A protein surface built from leucines, tryptophans and a few very small residues, with charged groups scattered around them, poses a mixed chemical problem. A binder has to cover the greasy parts closely while giving nearby polar groups either a partner or access to water. The site considered here, on a bacterial DUF5615 domain-containing protein, was of this kind, and the binder was a nanobody.

Target sequence: MSRLRFLLDENVDPILRKALHRRVPELEVWRVGDPIAPSYGTSDPDILRWCAANRFALLTHNRASMPGHLRSFLHRHGHAPPIFVLHPSMTIEETVQELLLIWGASEAEEYENSIWYLPLS

Starting nanobody: EVQLVESGGGLVQPGGSLTLSCAASGFTFSIKLMAWYRQAPGKKRELVAFIKRTGFSLYMDSVKGRFTISRDNAKNSVYLQMNSLRAEDTAVYYCAALLFGIQSLSWGQGTLVTVSS

Co-folded model of the target and the binder:
């Protein structure tokens, strides 16, 4: 059973990682720009490729173009990592609660090949 | 359609204890997890704790160490044991369930807990 592991896109507030780790230290949260994670400025298709190879789910604010990237990625590769799109009205606390529920409720395989708009609640 | 029925709310003094119950019925899909949420007057509904079918549970910091979530698989029920209650715990408490194959929570009607001297 695979637990969800999150990669924060470069536009996601980095304080989210600290807030998540304060609640669940074992939750794997990486960020674009970390050592051995994608560098700042990496294209969305390359970020998706990295997430698929390393078994991460992507957290992003990119509501506009990410559906097209997912569709292209699925057409080319037949399998895509989970993508969660944050809503701009969510506070850090609300975002943490949603992610903890998703992480606790789910296996990574349940969210793959799709884009999911938060909040679920 | 799933039905969730909470019970056990009431008036209790600070430092007191109360047990909430939630029974689930009428579902066609397996329940992934059950959760307790609460909504204090003038505030948004917030997560309190959840428990998976496997028994794994997680608590928000505000209740950790004081509240215990548990389950009875034979009765499809979950419980919230609330100890060392404080005025800030006053809220309507909602049972919620997440079912396999469904991406949103199902909600009960709520039960009021009032902590007051």

All structures and outcomes described here were computed, and none was measured. Residues are numbered sequentially along each chain, without an antibody numbering scheme.

In the starting model, much of the nanobody lay against helical residues of the target. From CDR1, L33 touched target L101 and A105, and K32 formed a salt bridge with target E110. From CDR2, F50 covered target L100, L101 and G104, F56 met target W103, and K52 engaged target G104 and E107. In CDR3, Q103 rested on target W116, and L105 on target L101 and S121. The framework contributed too: L47 contacted target Q97, while K44 and D61 paired with target E94 and R23, respectively. This design was the first baseline, the running best from which each variant was made and against which it was compared.

The first variant combined F to E at position 50 with Q to N at position 103. F50 had covered target L100, L101 and G104, and Q103 had leaned on target W116. The pair ranked lower than the baseline and was dropped. No reliable pose emerged, so new contacts could not be assigned. Placing a carboxylate against leucines was plausibly costly, though its effect could not be separated from that of the shorter amide.

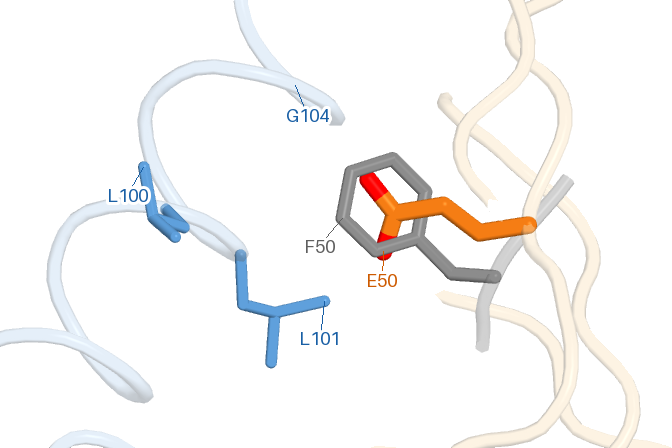
F to E at position 50 beside target L100, L101 and G104, with the old side chain in gray, the new one in orange and target residues in blue. Here and below, any dashes link polar atoms that lie close in one sampled model; the description keeps to bonds found in a majority of the models.

Next came G to K at position 101, a CDR3 glycine with no lasting contact with the target. This variant scored far above the baseline and took its place. The lysine found no steady partner either, but its neighbor F100 now settled against target S106, Y111 and W116. The benefit was therefore probably indirect. Glycine allows a backbone unusual freedom, and replacing it may have favored a loop shape that presented the adjacent ring to the target.

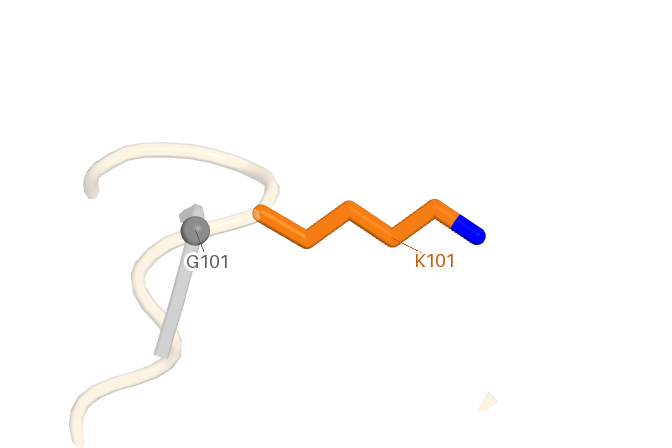
G to K at position 101, with the old binder laid onto the new pose and no target residue near enough to draw.

With K101 in place, K to Q at position 52 was paired with S to W at position 104. K52 had lain against target G104 and hydrogen-bonded to its backbone, while S104 had bonded to the backbone of target S121. The combination was computed to be strongly unfavorable. Q52 preserved both contacts with target G104, but W104 had no stable partner. Binder F100 left target S106, E110 and Y111, and new contacts from binder L58, L98 and K101 apparently did not compensate. The bulky tryptophan may have disturbed CDR3, although neither replacement was tested alone.

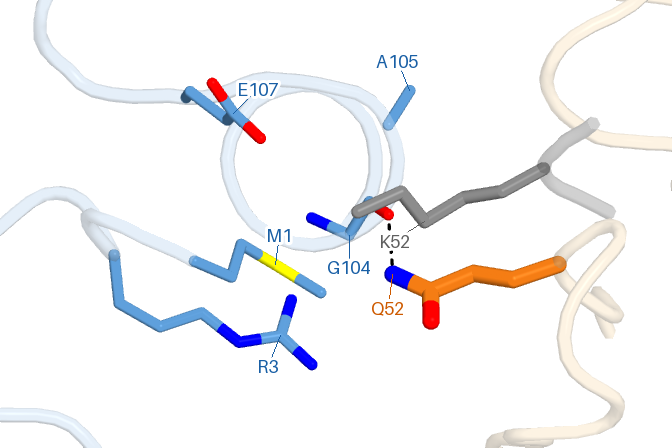
K to Q at position 52, shown with target residues including G104, A105 and E107.

Another variant made the single replacement F to I at position 50, where the ring had spanned target L100, L101 and G104. It ranked about level with the baseline, and F50 was retained. Isoleucine reached only target G104. Meanwhile, binder Y37 met target S121, and binder K52 exchanged its backbone hydrogen bond for a salt bridge with target E107. A smaller hydrophobic residue seemed tolerable here, perhaps because these adjustments offset the lost packing.

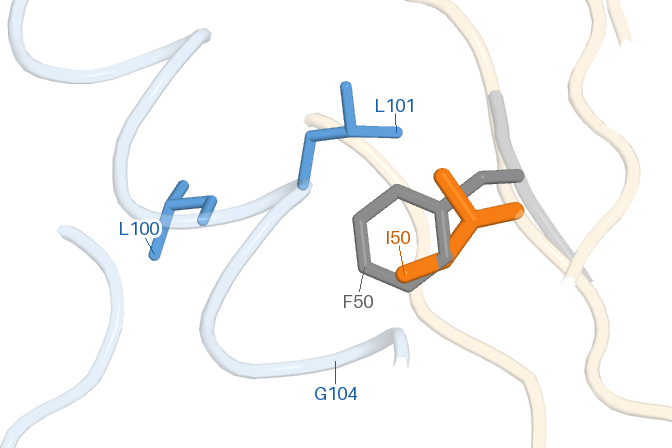
F to I at position 50 next to target L100, L101 and G104.

In CDR3, L to V at position 98 was tried with S to Y at position 104. L98 had only grazed target A105, Y111, W116 and L120, whereas S104 had its hydrogen bond to target S121. The variant scored below the baseline. V98 brushed target L101 and A105, Y104 made no persistent contact, and the nanobody shifted. Binder K32, L58 and D61 picked up interactions, but F100 lost target S106, E110 and Y111. Losing both the serine's bond and that ring packing probably outweighed the gains.

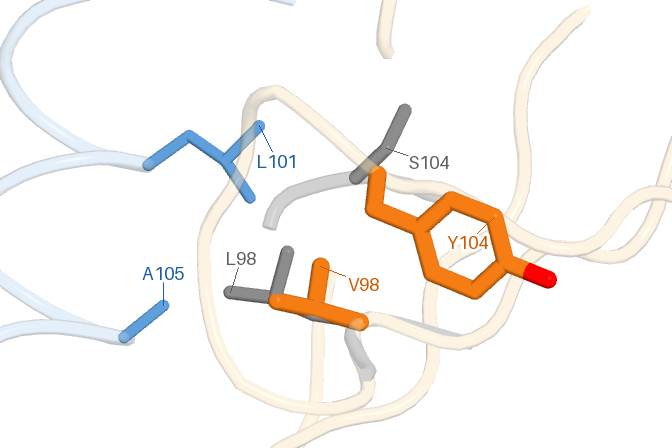
L to V at position 98 and S to Y at position 104 near target L101 and A105, with the old binder laid onto the new pose.

The following variant joined S to N at position 104 with L to V at position 105. The serine had bonded to target S121, and the leucine had nestled against target L101 and L120. Together the replacements ranked far lower than the baseline. Neither new residue held on to the target, and the pose moved. Binder L47 and I102 reached target L101 and binder L58 reached target V24, while binder L33, K52 and F100 each gave up packing. Valine may have been too short for the leucine's role, and asparagine poorly shaped for the serine's.

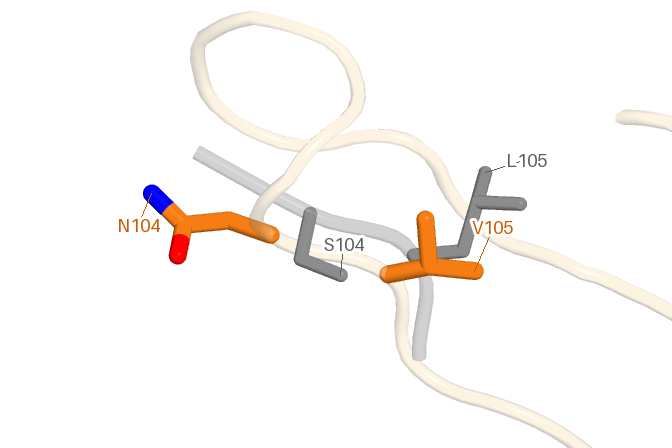
S to N at position 104 and L to V at position 105, with the old binder laid onto the new pose and no target residue within drawing range.

In CDR1, F to N at position 29 changed a residue that had no regular contact with the target. The replacement was computed to be highly unfavorable. N29 also stayed clear of the target, yet binder F100 lost its packing on target S106, Y111 and W116. Contacts at position 29 did not explain this. A phenylalanine here often packs into an antibody domain's own core, so its removal may have unsettled the binding loops.

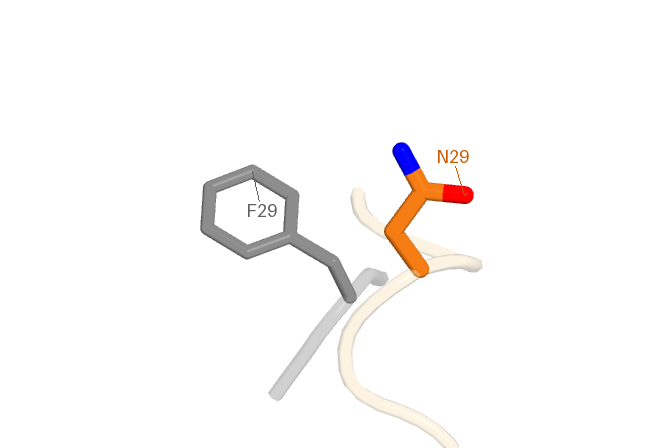
F to N at position 29, with no target residue close enough to show.

F to R at position 100 was then combined with S to A at position 104. F100 had sat among target S106, E110, Y111 and W116, and S104 had bonded to the backbone of target S121. This variant scored far below the baseline. Neither R100 nor A104 kept a steady contact. Alanine lacks the serine's hydroxyl, and flexible, charged arginine is an imperfect substitute for a phenyl ring, so CDR3 probably lost support at both positions.

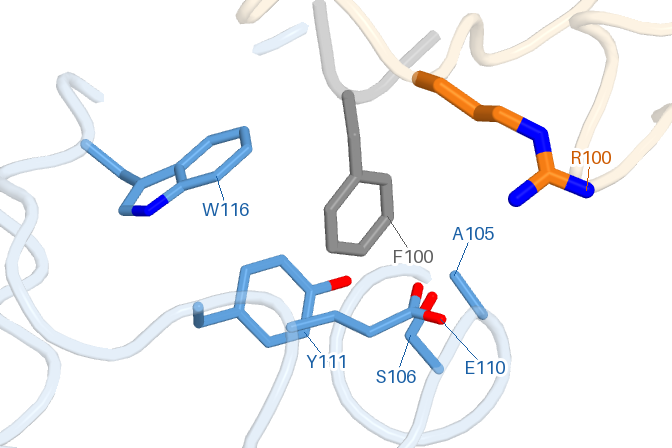
F to R at position 100 amid target A105, S106, E110, Y111 and W116.

The replacement K to L at position 32 involved the lysine that formed a salt bridge with target E110. It ranked much lower than the baseline. L32 made only glancing contact with target A105 and E110. Since leucine cannot pair with a carboxylate and nothing else was replaced, the result suggested that this charge pair mattered considerably to predicted binding.

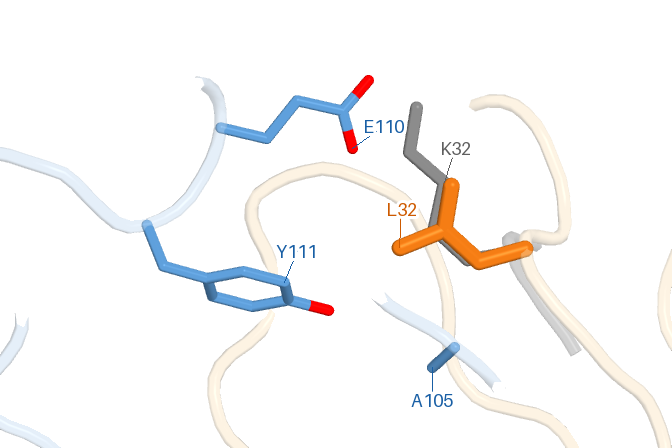
K to L at position 32 beside target A105, E110 and Y111.

F to R at position 100 was also tried alone, again replacing the ring that touched target S106, E110, Y111 and W116. It was computed to be unfavorable. R100 lay against target E110 and W116 and hydrogen-bonded to the E110 backbone, but no longer covered target S106 or Y111. Arginine thus seemed to do only part of the ring's job. The penalty was smaller than when alanine also occupied position 104, which pointed to a contribution from binder S104 itself.

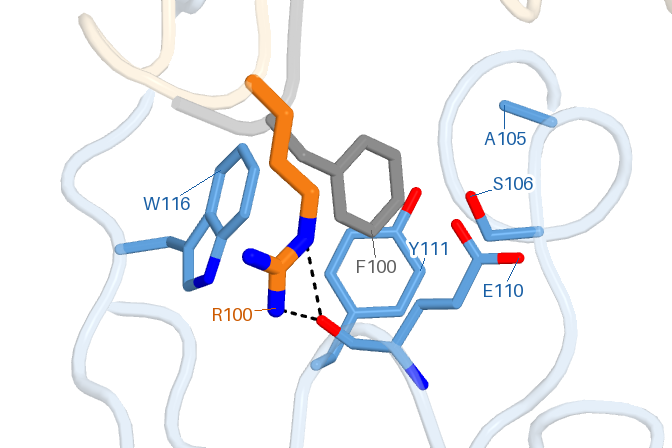
F to R at position 100 as a single replacement, with target A105, S106, E110, Y111 and W116.

Further along CDR3 came Q to D at position 103. The glutamine had hydrogen-bonded to the backbone of target I115 and rested on target W116, both in a strand. The variant scored far below the baseline. D103 merely skimmed target W116 and L120. In a shifted pose, binder D61 paired with target R22, while binder F100 parted from target S106, E110 and Y111. Aspartate is shorter than glutamine and lacks its side-chain hydrogen bond donor, which likely made it a poor match for the strand.

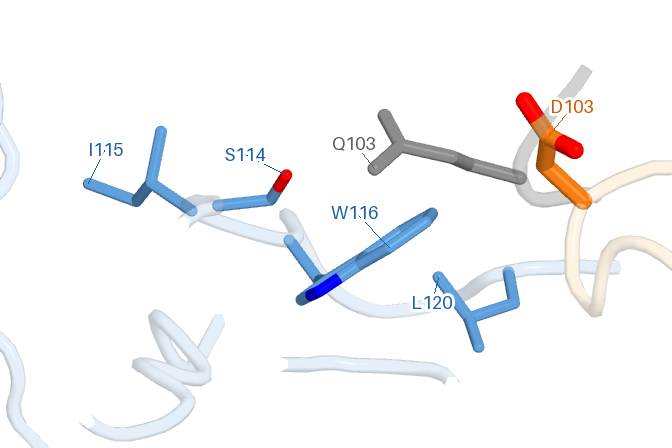
Q to D at position 103 alongside target S114, I115, W116 and L120.

L to S at position 105 altered the side chain that had lain against target L101 and L120. The result ranked far lower than the baseline. The model offered no dependable pose from which to read contacts. On chemical grounds, a small polar serine would be expected to leave those target leucines poorly covered.

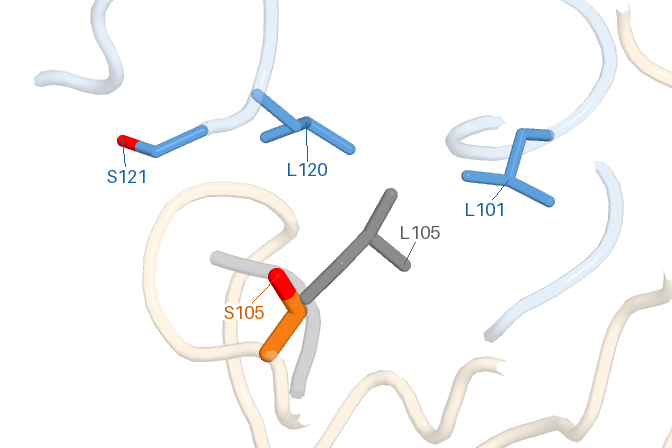
L to S at position 105 near target L101, L120 and S121, with the variant laid onto the earlier design's pose.

Another pairing was F to H at position 100 and Q to R at position 103. F100 had contacted target S106, E110, Y111 and W116, and Q103 had engaged target I115 and W116. These replacements were computed to be very unfavorable. H100 had no lasting contact, and R103 stayed on target W116 without the bond to I115. Binder M60 gained target L100, but binder L105 and W107 lost target L120 and S121, respectively. The more polar ring and the missing backbone bond may both have contributed.

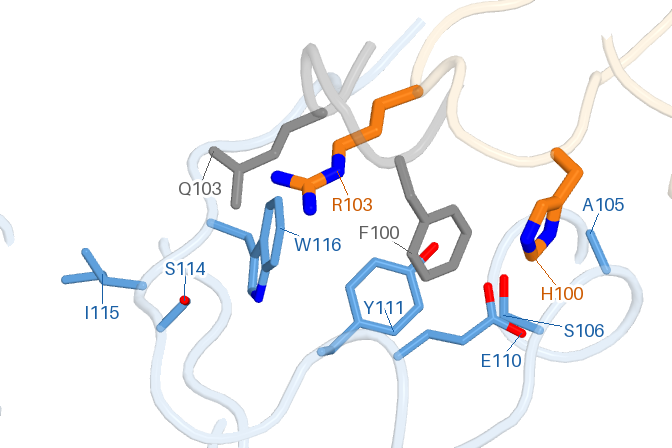
F to H at position 100 and Q to R at position 103, with target residues including E110, Y111, I115 and W116.

F to L at position 50 was tested together with L to Y at position 105. Both original residues had touched target L101, with F50 also covering target L100 and G104, and L105 reaching target L120. The variant scored far below the baseline, and its pose was too uncertain to interpret. Because isoleucine had been tolerated at position 50, the larger, more polar tyrosine was the likelier cause, though this remained an inference.

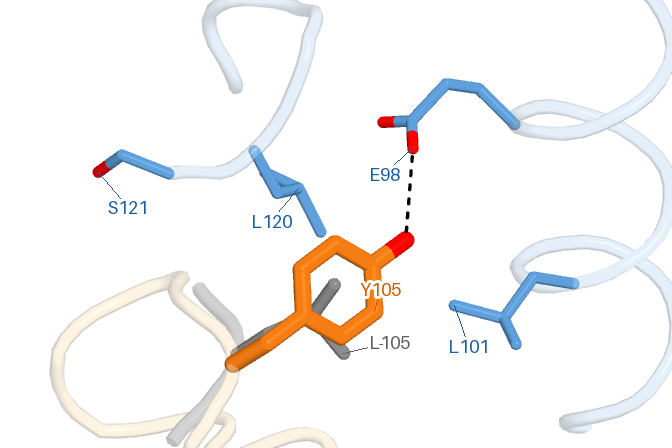
L to Y at position 105 among target E98, L101, L120 and S121.

L to R at position 105 again replaced the binder's contact with target L101 and L120. This variant ranked much lower than the baseline. R105 hydrogen-bonded to target S121 instead, and the nanobody moved. Binder M60, D61 and L98 found new partners, while F100 came away from target S106, E110 and Y111. A polar bond apparently could not make up for a leucine fitted against other leucines.

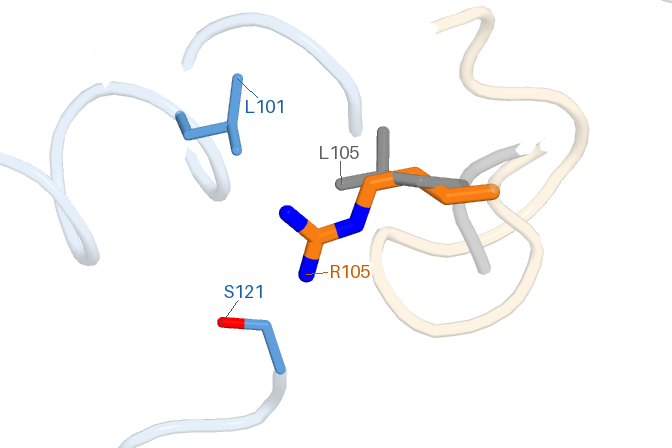
L to R at position 105 by target L101 and S121, with the old binder laid onto the new pose.

S to D at position 30 was combined with K to T at position 52. S30 had no consistent target contact, while K52 had touched target G104 and bonded to its backbone. The pair scored above the baseline, and both replacements were kept. D30 made no steady contact, T52 remained against target G104 without the hydrogen bond, and the salt bridge between binder D61 and target R23 disappeared. These contacts did not explain the gain. A compact threonine or the lower net charge may have helped, but neither replacement could be credited alone.

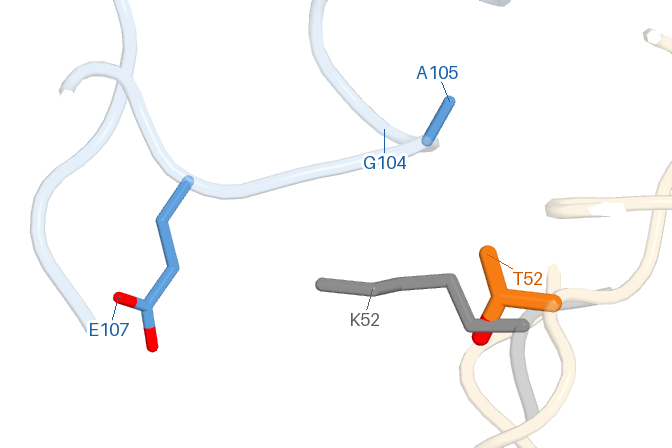
K to T at position 52 next to target G104, A105 and E107.

That variant was the best design overall. It carried S to D at position 30, K to T at position 52 and G to K at position 101, ranked far higher than the starting nanobody, and had a confidently predicted interface.

Final nanobody: EVQLVESGGGLVQPGGSLTLSCAASGFTFDIKLMAWYRQAPGKKRELVAFITRTGFSLYMDSVKGRFTISRDNAKNSVYLQMNSLRAEDTAVYYCAALLFKIQSLSWGQGTLVTVSS

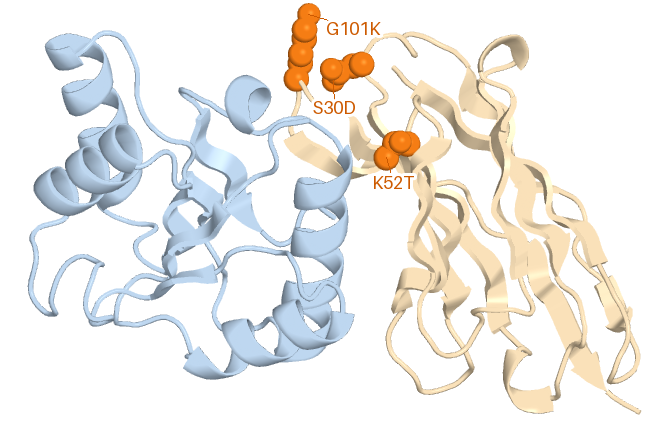
The whole final complex, with the target in pale blue, the binder in pale orange and the side chains that differ from the start as orange spheres.

Against this target, the predictions favored a CDR3 that placed phenylalanine at position 100 against target S106, E110, Y111 and W116. That packing appeared when lysine replaced glycine at position 101, and it eroded in many lower-ranked variants. They also favored glutamine at position 103 for the backbone of target I115, leucine at position 105 beside target L120, and lysine at position 32 for target E110. Serine looked safest at position 104, although it was only ever replaced alongside another residue.

On the helical surface, the predictions favored hydrophobic cover, with phenylalanine or isoleucine at position 50, and accepted threonine at position 52 together with aspartate at position 30. Binder L33, K44, L47, F56 and L58 completed the interface but were never varied. The changes to avoid were polar or charged residues at positions 100 and 105, aspartate at position 103, loss of the charge at position 32, and asparagine in place of F29, a residue that seemed to support the modelled interface without steadily touching the target.